# Editing a nanobody against NIF3

The target was bacterial NGG1p interacting factor NIF3.

Target sequence: MYKFVFFIPEEYKENMKKSLFEAGAGKYENYDMCSFEVKGTGQFRPLTGSDPFLGKTGEMETVAEYRIEMLCSAEYIENVVEILLKEHPYEEPAYEIYKVYDKRIFQN

Starting nanobody, numbered sequentially: QWQLVESGGGLVQAGGSLRLSCTASGFPVSSYTMGWYRQTAGNEREWVAYIKRDGFTVYADSVKGRFTISRDNAKNTVYLQMNSLKPEDTAVYYCATLDVRLYFSYNYWGQGTPVTVSS

Here is the predicted structure of the unmutated complex.
Amino acid sequence: MYKFVFFIPEEYKENMKKSLFEAGAGKYENYDMCSFEVKGTGQFRPLTGSDPFLGKTGEMETVAEYRIEMLCSAEYIENVVEILLKEHPYEEPAYEIYKVYDKRIFQN
Amino acid sequence: QWQLVESGGGLVQAGGSLRLSCTASGFPVSSYTMGWYRQTAGNEREWVAYIKRDGFTVYADSVKGRFTISRDNAKNTVYLQMNSLKPEDTAVYYCATLDVRLYFSYNYWGQGTPVTVSS
Repeated sequence: MYKFVFFIPEEYKENMKKSLFEAGAGKYENYDMCSFEVKGTGQFRPLTGSDPFLGKTGEMETVAEYRIEMLCSAEYIENVVEILLKEHPYEEPAYEIYKVYDKRIFQN
Repeated sequence: QWQLVESGGGLVQAGGSLRLSCTASGFPVSSYTMGWYRQTAGNEREWVAYIKRDGFTVYADSVKGRFTISRDNAKNTVYLQMNSLKPEDTAVYYCATLDVRLYFSYNYWGQGTPVTVSS
């Protein structure tokens, strides 16, 4: 069982979520389309040698976007990542995958 | 030195078609996600479609099946073919780069081309 996490601006998030649910993310027991999201502020400061589209060198930049979380089984995680990378508006989107225990492993 | 120039807008009757063009200079369109956006008076710009470096295309639900984004790398030009136009498609249409690393897009915008769809 994995927790799949990615970041996306608000205007693209519902379209991306739909594609990821269709790829197999967000299925748990008798539920589908399961996700959690939070609006946040990303920040960075471009350094010398950064891409010319990355803001002004030496100045702090901030961006509003959402952190989206979905549980995803091992069966679907490879397809889910493939769909994210293919359809995400960013060529190199930020995402993380955490291995998590299914809480049923602790039930007697 | 980077420029995006949109053309092809105009007045068209509902049900008609238009093809918008966006010609880039100073960079290759094949190196970035390229997108079309639109803006009506008093509203924020909304994305319409984008084309990834590898040629994959993504569309907003409101235009799926009616609009087609494409790219001609030899002409350094991105197109938006708009079919079955509706009055609600009336807007100023913008071409943009959607270049991204980390958490945000950088948009380098053209000046826009107005499209009016009459009922």

All structures and binding effects here were predicted, and experiments might show otherwise.

## Y106R

The CDR3 edit Y106R gave a better predicted binder, which became the incumbent, the design to beat. Tyr106 had rested against target Phe53, whereas arginine only grazed Phe53, Leu54, Gly55 and Glu61. These sparse contacts did not explain the gain.

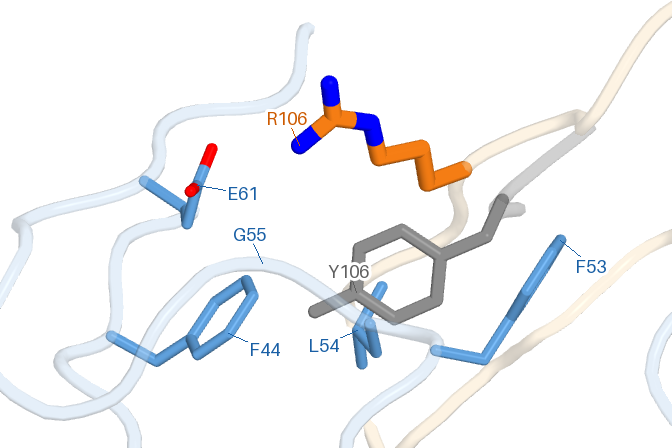
Y106R near target Phe53, Leu54 and Glu61, with the old side chain gray, the new one orange and target residues blue. Here and below, any dashes link polar atoms that lie close in one sampled model; a bond that most other predictions lack is treated as absent in the text.

## F56E+D99S+R106Q

F56E+D99S+R106Q was predicted to be tolerated, without displacing the incumbent. In CDR2, Glu56 kept contact with target Lys86 but not Glu87. In CDR3, Ser99 removed a negative charge near target Asp51 but gave up a hydrogen bond to the Leu54 backbone, possibly offsetting effects. Gln106, like arginine, made only glancing contact.

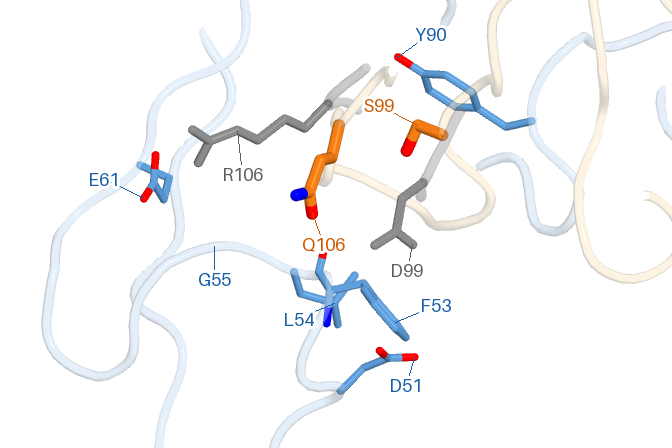
D99S and R106Q near target Asp51, Phe53 and Leu54.

## Y50F+F56T+R101I

Y50F+F56T+R101I was a poorer predicted binder and was dropped. In CDR2, Phe50 lacked the hydroxyl that had bonded to the target's Glu87 backbone, and Thr56 lost packing against Glu87. In CDR3, Ile101 traded a salt bridge to target Asp51 and contact with Leu54 for contact with Phe44. No single edit could be blamed.

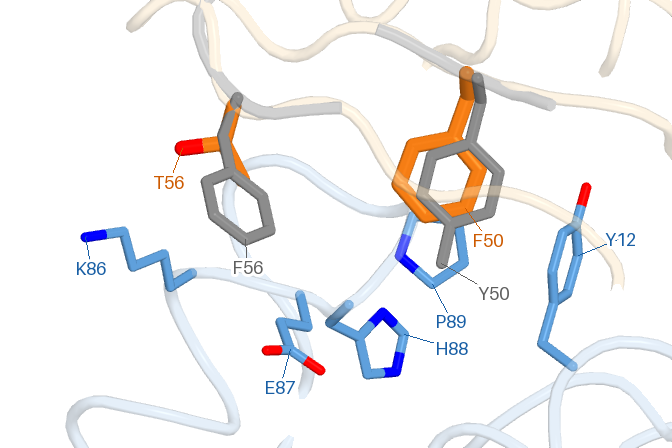
Y50F and F56T near target Tyr12, Lys86 and Glu87.

## Y50F+F56Y+Y103F

Predictions rated Y50F+F56Y+Y103F as tolerated, and the incumbent stayed. Phe50 again lost its hydrogen bond, but Tyr56 kept a ring against target Glu87 and bonded to it, perhaps compensating. In CDR3, Phe103 still met target Phe7, though no longer Ala94.

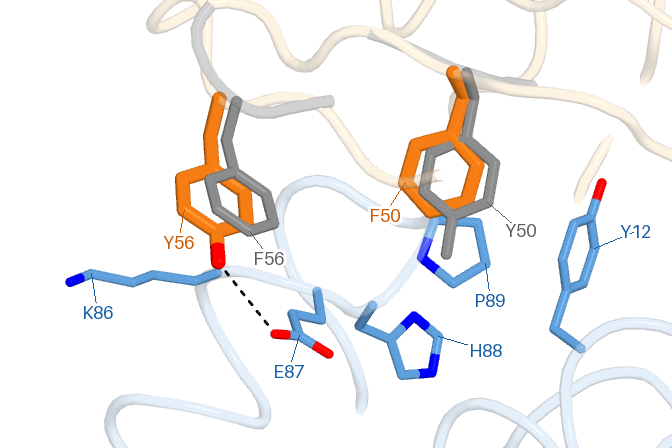
Y50F and F56Y near target Tyr12, Lys86 and Glu87.

## R106K

R106K made neither a better nor a poorer predicted binder, so arginine remained. Lysine skimmed the same target loop, Phe53 to Gly55. Since glutamine had also been tolerated, the earlier gain may have owed more to removing tyrosine than to adding charge.

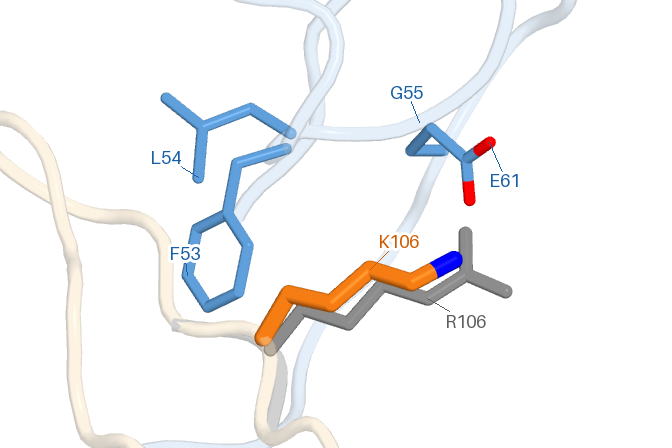
R106K near target Phe53, Leu54, Gly55 and Glu61.

## L102M

The CDR3 edit L102M was predicted to be neutral and was not kept. Both leucine and methionine only brushed target Glu92 and Ala94, suggesting that neither hydrophobic side chain contributed much.

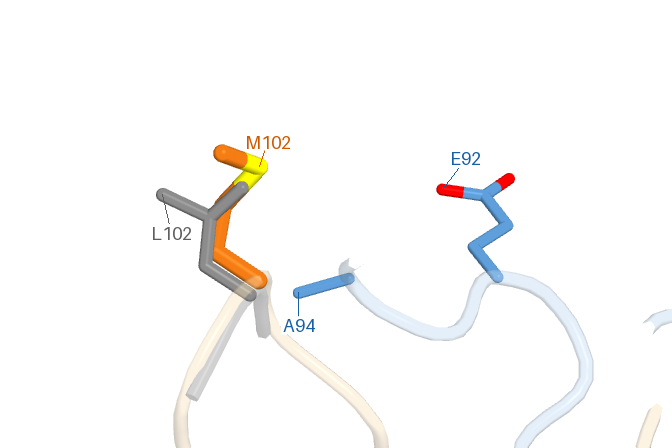
L102M beside target Glu92 and Ala94.

## R53Y+Y103F+F104L

Together, R53Y+Y103F+F104L were predicted to be damaging, and the incumbent stood. In CDR2, Tyr53 preserved the bond from its backbone to target Glu91 but could not replace arginine's salt bridge. In CDR3, Phe103 moved from target Phe7 and Ala94 to Phe44, while the smaller Leu104 kept Phe44 but exchanged Gly42 and Val63 for Leu54. Binder Ser105 also lost its hydrogen bond to target Tyr90. Changes in either loop could have been responsible.

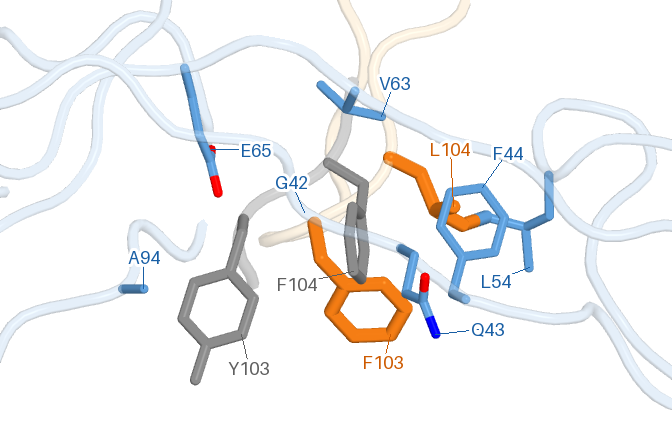
F104L and Y103F near target Phe44, Leu54, Val63 and Ala94.

## R101A

R101A gave a comparable predicted binder and was not adopted. Arg101 had lain against target Leu54 and formed a salt bridge with Asp51, while alanine made no lasting contact. That ion pair therefore appeared dispensable.

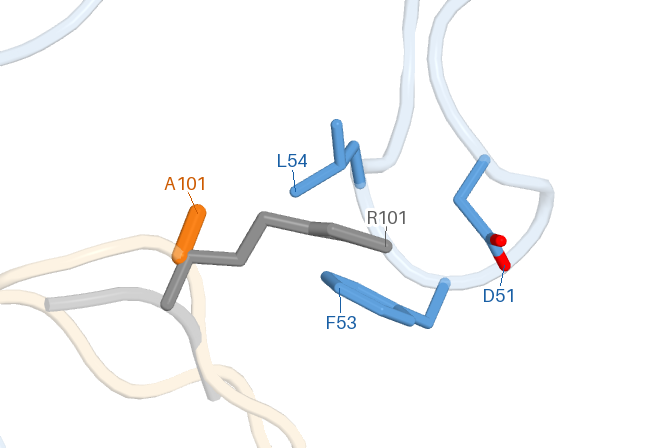
R101A near target Asp51, Phe53 and Leu54.

## K52H

The CDR2 edit K52H was predicted to be severely damaging and was discarded. Lys52 had donated hydrogen bonds to the target backbone at Leu85, Lys86 and His88, where a helix ends. The variant could not be placed reliably on the target, so its contacts were unknown. Lysine's long, positive side chain probably suited the carbonyls exposed there better than a short, mostly neutral ring.

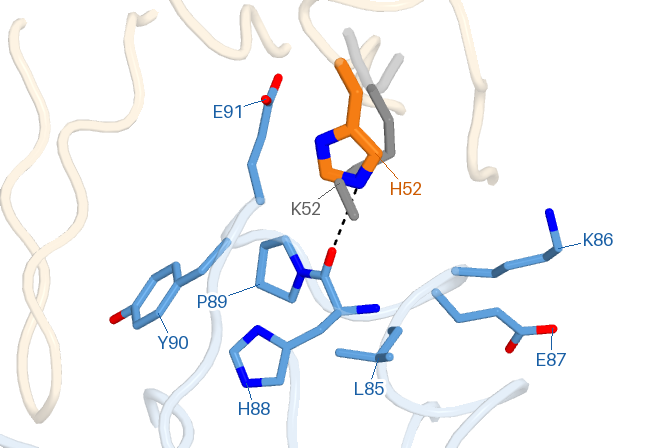
K52H near target Leu85, Lys86 and His88.

## Y103F

Alone, Y103F was predicted to be tolerated, though tyrosine was retained. Without its hydroxyl, the ring contacted target Phe44 and Leu54 instead of Phe7 and Ala94. The cost of R53Y+Y103F+F104L thus probably involved at least one of its other edits.

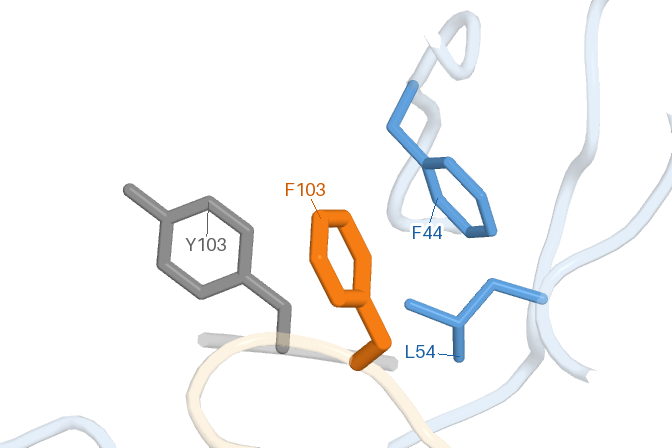
Y103F near target Phe44 and Leu54, with the old binder overlaid on the new pose.

## V100G

V100G, in CDR3, produced a far better predicted binder and became the incumbent. Valine had packed against target Tyr90. Glycine instead formed a backbone-to-backbone hydrogen bond with target Glu91, and binder Leu102 paired likewise with target Glu92. Binder Leu98 took up contact with target Tyr90. Removing the branched side chain apparently let the two main chains approach closely enough to pair.

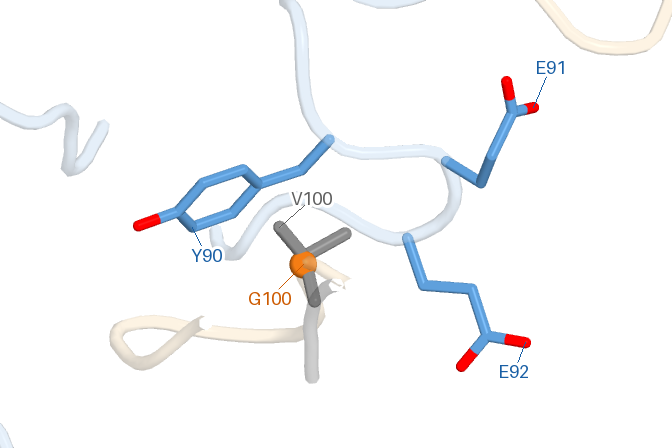
V100G beside target Tyr90, Glu91 and Glu92.

## Y32I+D54N+V58N

Y32I+D54N+V58N was predicted to be advantageous, and all three edits were carried forward. In CDR2, Asn54 bonded to the target's Lys86 backbone, where aspartate, lacking an amide donor, had made no stable contact. Asn58 exchanged valine's packing against target Glu87 for a hydrogen bond to Asn15, which the backbone of binder Tyr59 also engaged. In CDR1, Tyr32 had made no persistent contact, and isoleucine scarcely reached target Glu91. The asparagines seemed the likelier contributors, but no edit was tested alone.

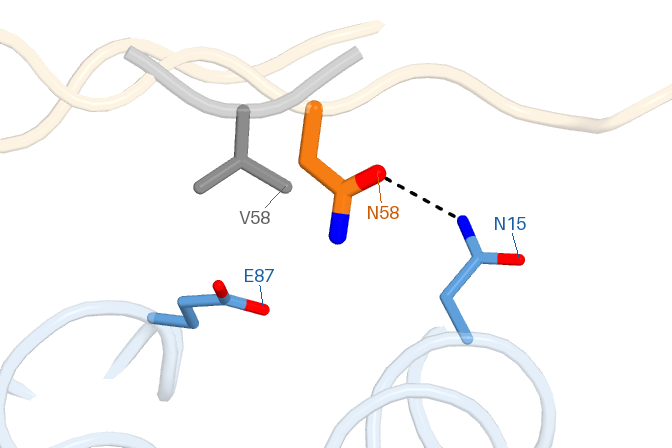
V58N near target Asn15 and Glu87.

## Y103D

With Y103D, the nanobody was a poorer predicted binder, so tyrosine stayed. Aspartate still touched target Phe7 but lost Ala94 and brought a negative charge close to Glu65. Binder Leu102 also lost its backbone bond to target Glu92. Both repulsion and loss of the ring may have mattered.

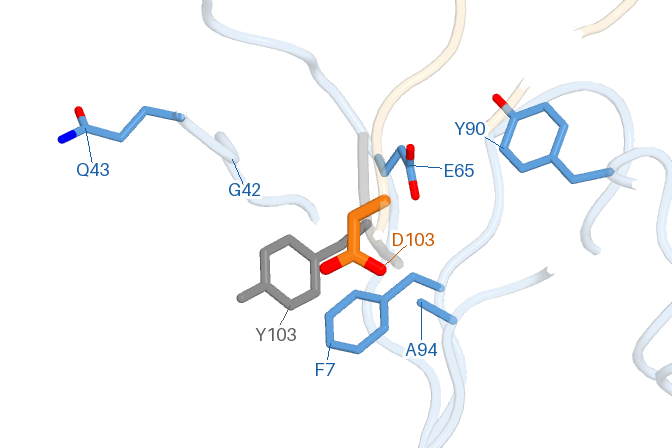
Y103D near target Phe7, Glu65 and Ala94.

## G100Y

G100Y was predicted to be strongly damaging and was rejected. In the incumbent, Gly100 now paired with the backbone of target Glu92. Tyrosine packed against target Tyr90 and Glu92, but the bonds from binder positions 100 and 102 to that backbone vanished, and binder Leu98 lost target Pro89 and Tyr90. As with valine, bulk seemed to obstruct main-chain pairing.

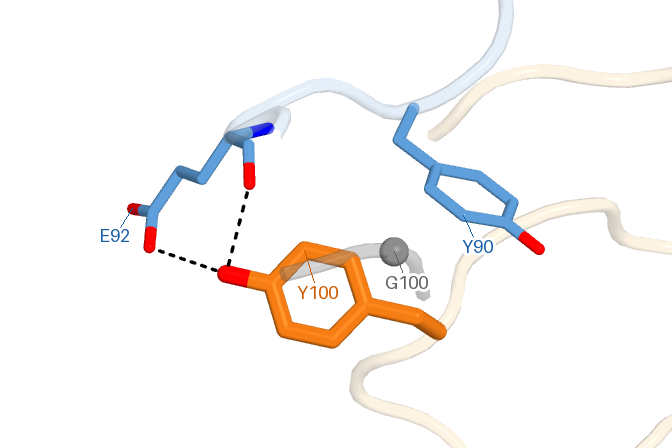
G100Y beside target Tyr90 and Glu92.

## Y59K+G100D+R106K

Y59K+G100D+R106K was a far poorer predicted binder than the incumbent. In CDR2, Lys59 preserved its backbone bond to target Asn15. Asp100 bonded to the target backbone at Glu91 and Glu92 through its side chain, replacing glycine's main-chain pairing, and binder Leu102 lost a backbone bond to target Ala94. Lys106 lacked the salt bridges that arginine had by now formed with target Asp51 and Glu61. Losing glycine fitted the other results at position 100, although its share was not isolated.

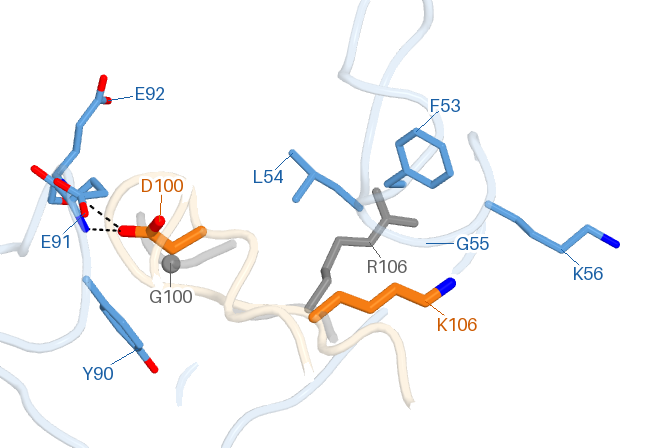
R106K and G100D near target Phe53, Leu54, Glu91 and Glu92.

## Y103R

The prediction for Y103R was damaging, leaving the incumbent in place. Arginine kept tyrosine's contacts with target Phe7 and Ala94 and added a salt bridge to Glu65, but binder Leu102 lost packing against target Ala94, and binder Arg106 against target Phe44 and Pro46. With both charges disfavored and phenylalanine tolerated, this site appeared to prefer an uncharged ring.

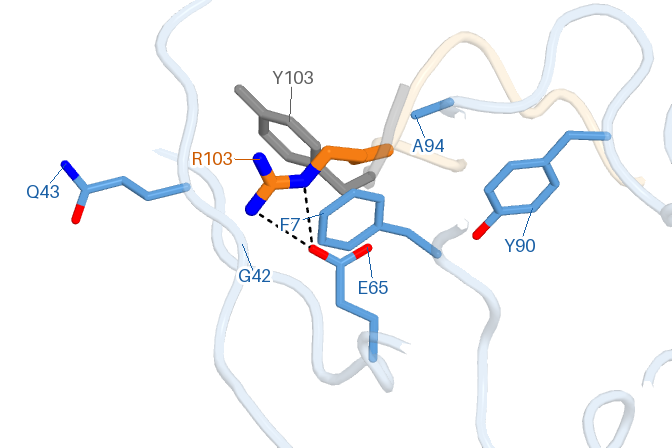
Y103R near target Phe7, Glu65 and Ala94.

## R53S

R53S was predicted to be tolerated but was not carried forward. Serine kept the bond from its backbone to target Glu91 and replaced the salt bridge with a hydrogen bond, suggesting that positive charge was optional here.

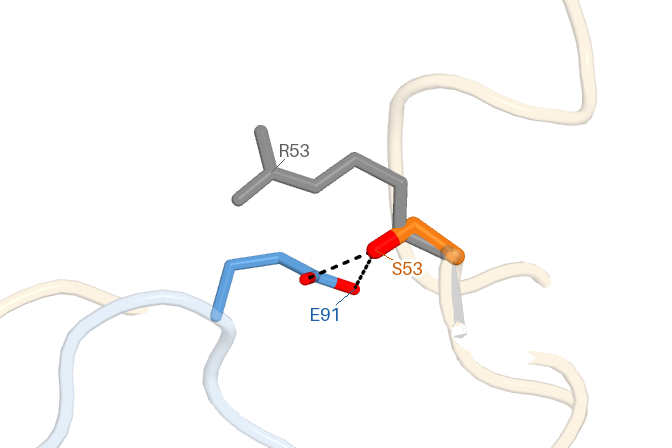
R53S beside target Glu91.

## The final design

The best design combined Y32I+D54N+V58N+V100G+Y106R. It was a far better predicted binder than the start, with a confidently modelled interface.

Final sequence: QWQLVESGGGLVQAGGSLRLSCTASGFPVSSITMGWYRQTAGNEREWVAYIKRNGFTNYADSVKGRFTISRDNAKNTVYLQMNSLKPEDTAVYYCATLDGRLYFSRNYWGQGTPVTVSS

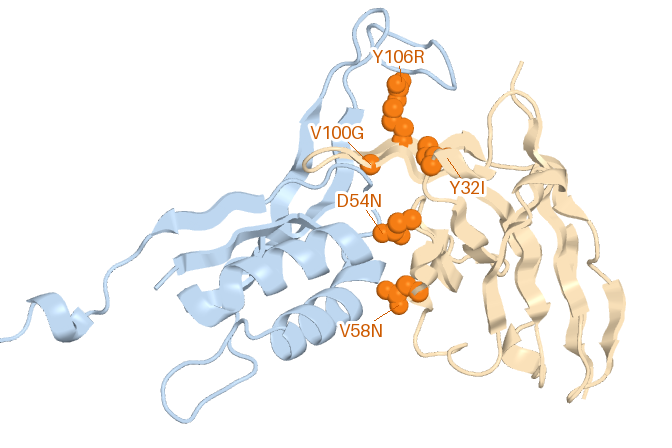
The final complex, with the target pale blue, the binder pale orange and side chains that differ from the start as orange spheres.

## What NIF3 wants from a binder

Above all, the predictions favored hydrogen bonds to the target backbone between Leu85 and Ala94. In the binder, this meant glycine at 100, apparently allowing CDR3 to pair with target Glu92 and Ala94, and lysine at 52 to meet the helix end. Binder Asn54 and Asn58, favored as a set with Ile32, extended the polar network to target Lys86 and Asn15.

Around this core, the predictions favored an uncharged aromatic at binder position 103, and arginine over tyrosine at 106. Binder Tyr50, Phe56 and Phe104 supplied packing against target Tyr12, Glu87 and Phe44 respectively, though none was edited alone. Position 53 accepted arginine or serine, and the side chains at 101 and 102 seemed permissive when tested.

The edits to avoid, by these predictions, were added bulk at 100, histidine at 52 and either charge at 103, even where a new contact or salt bridge could form.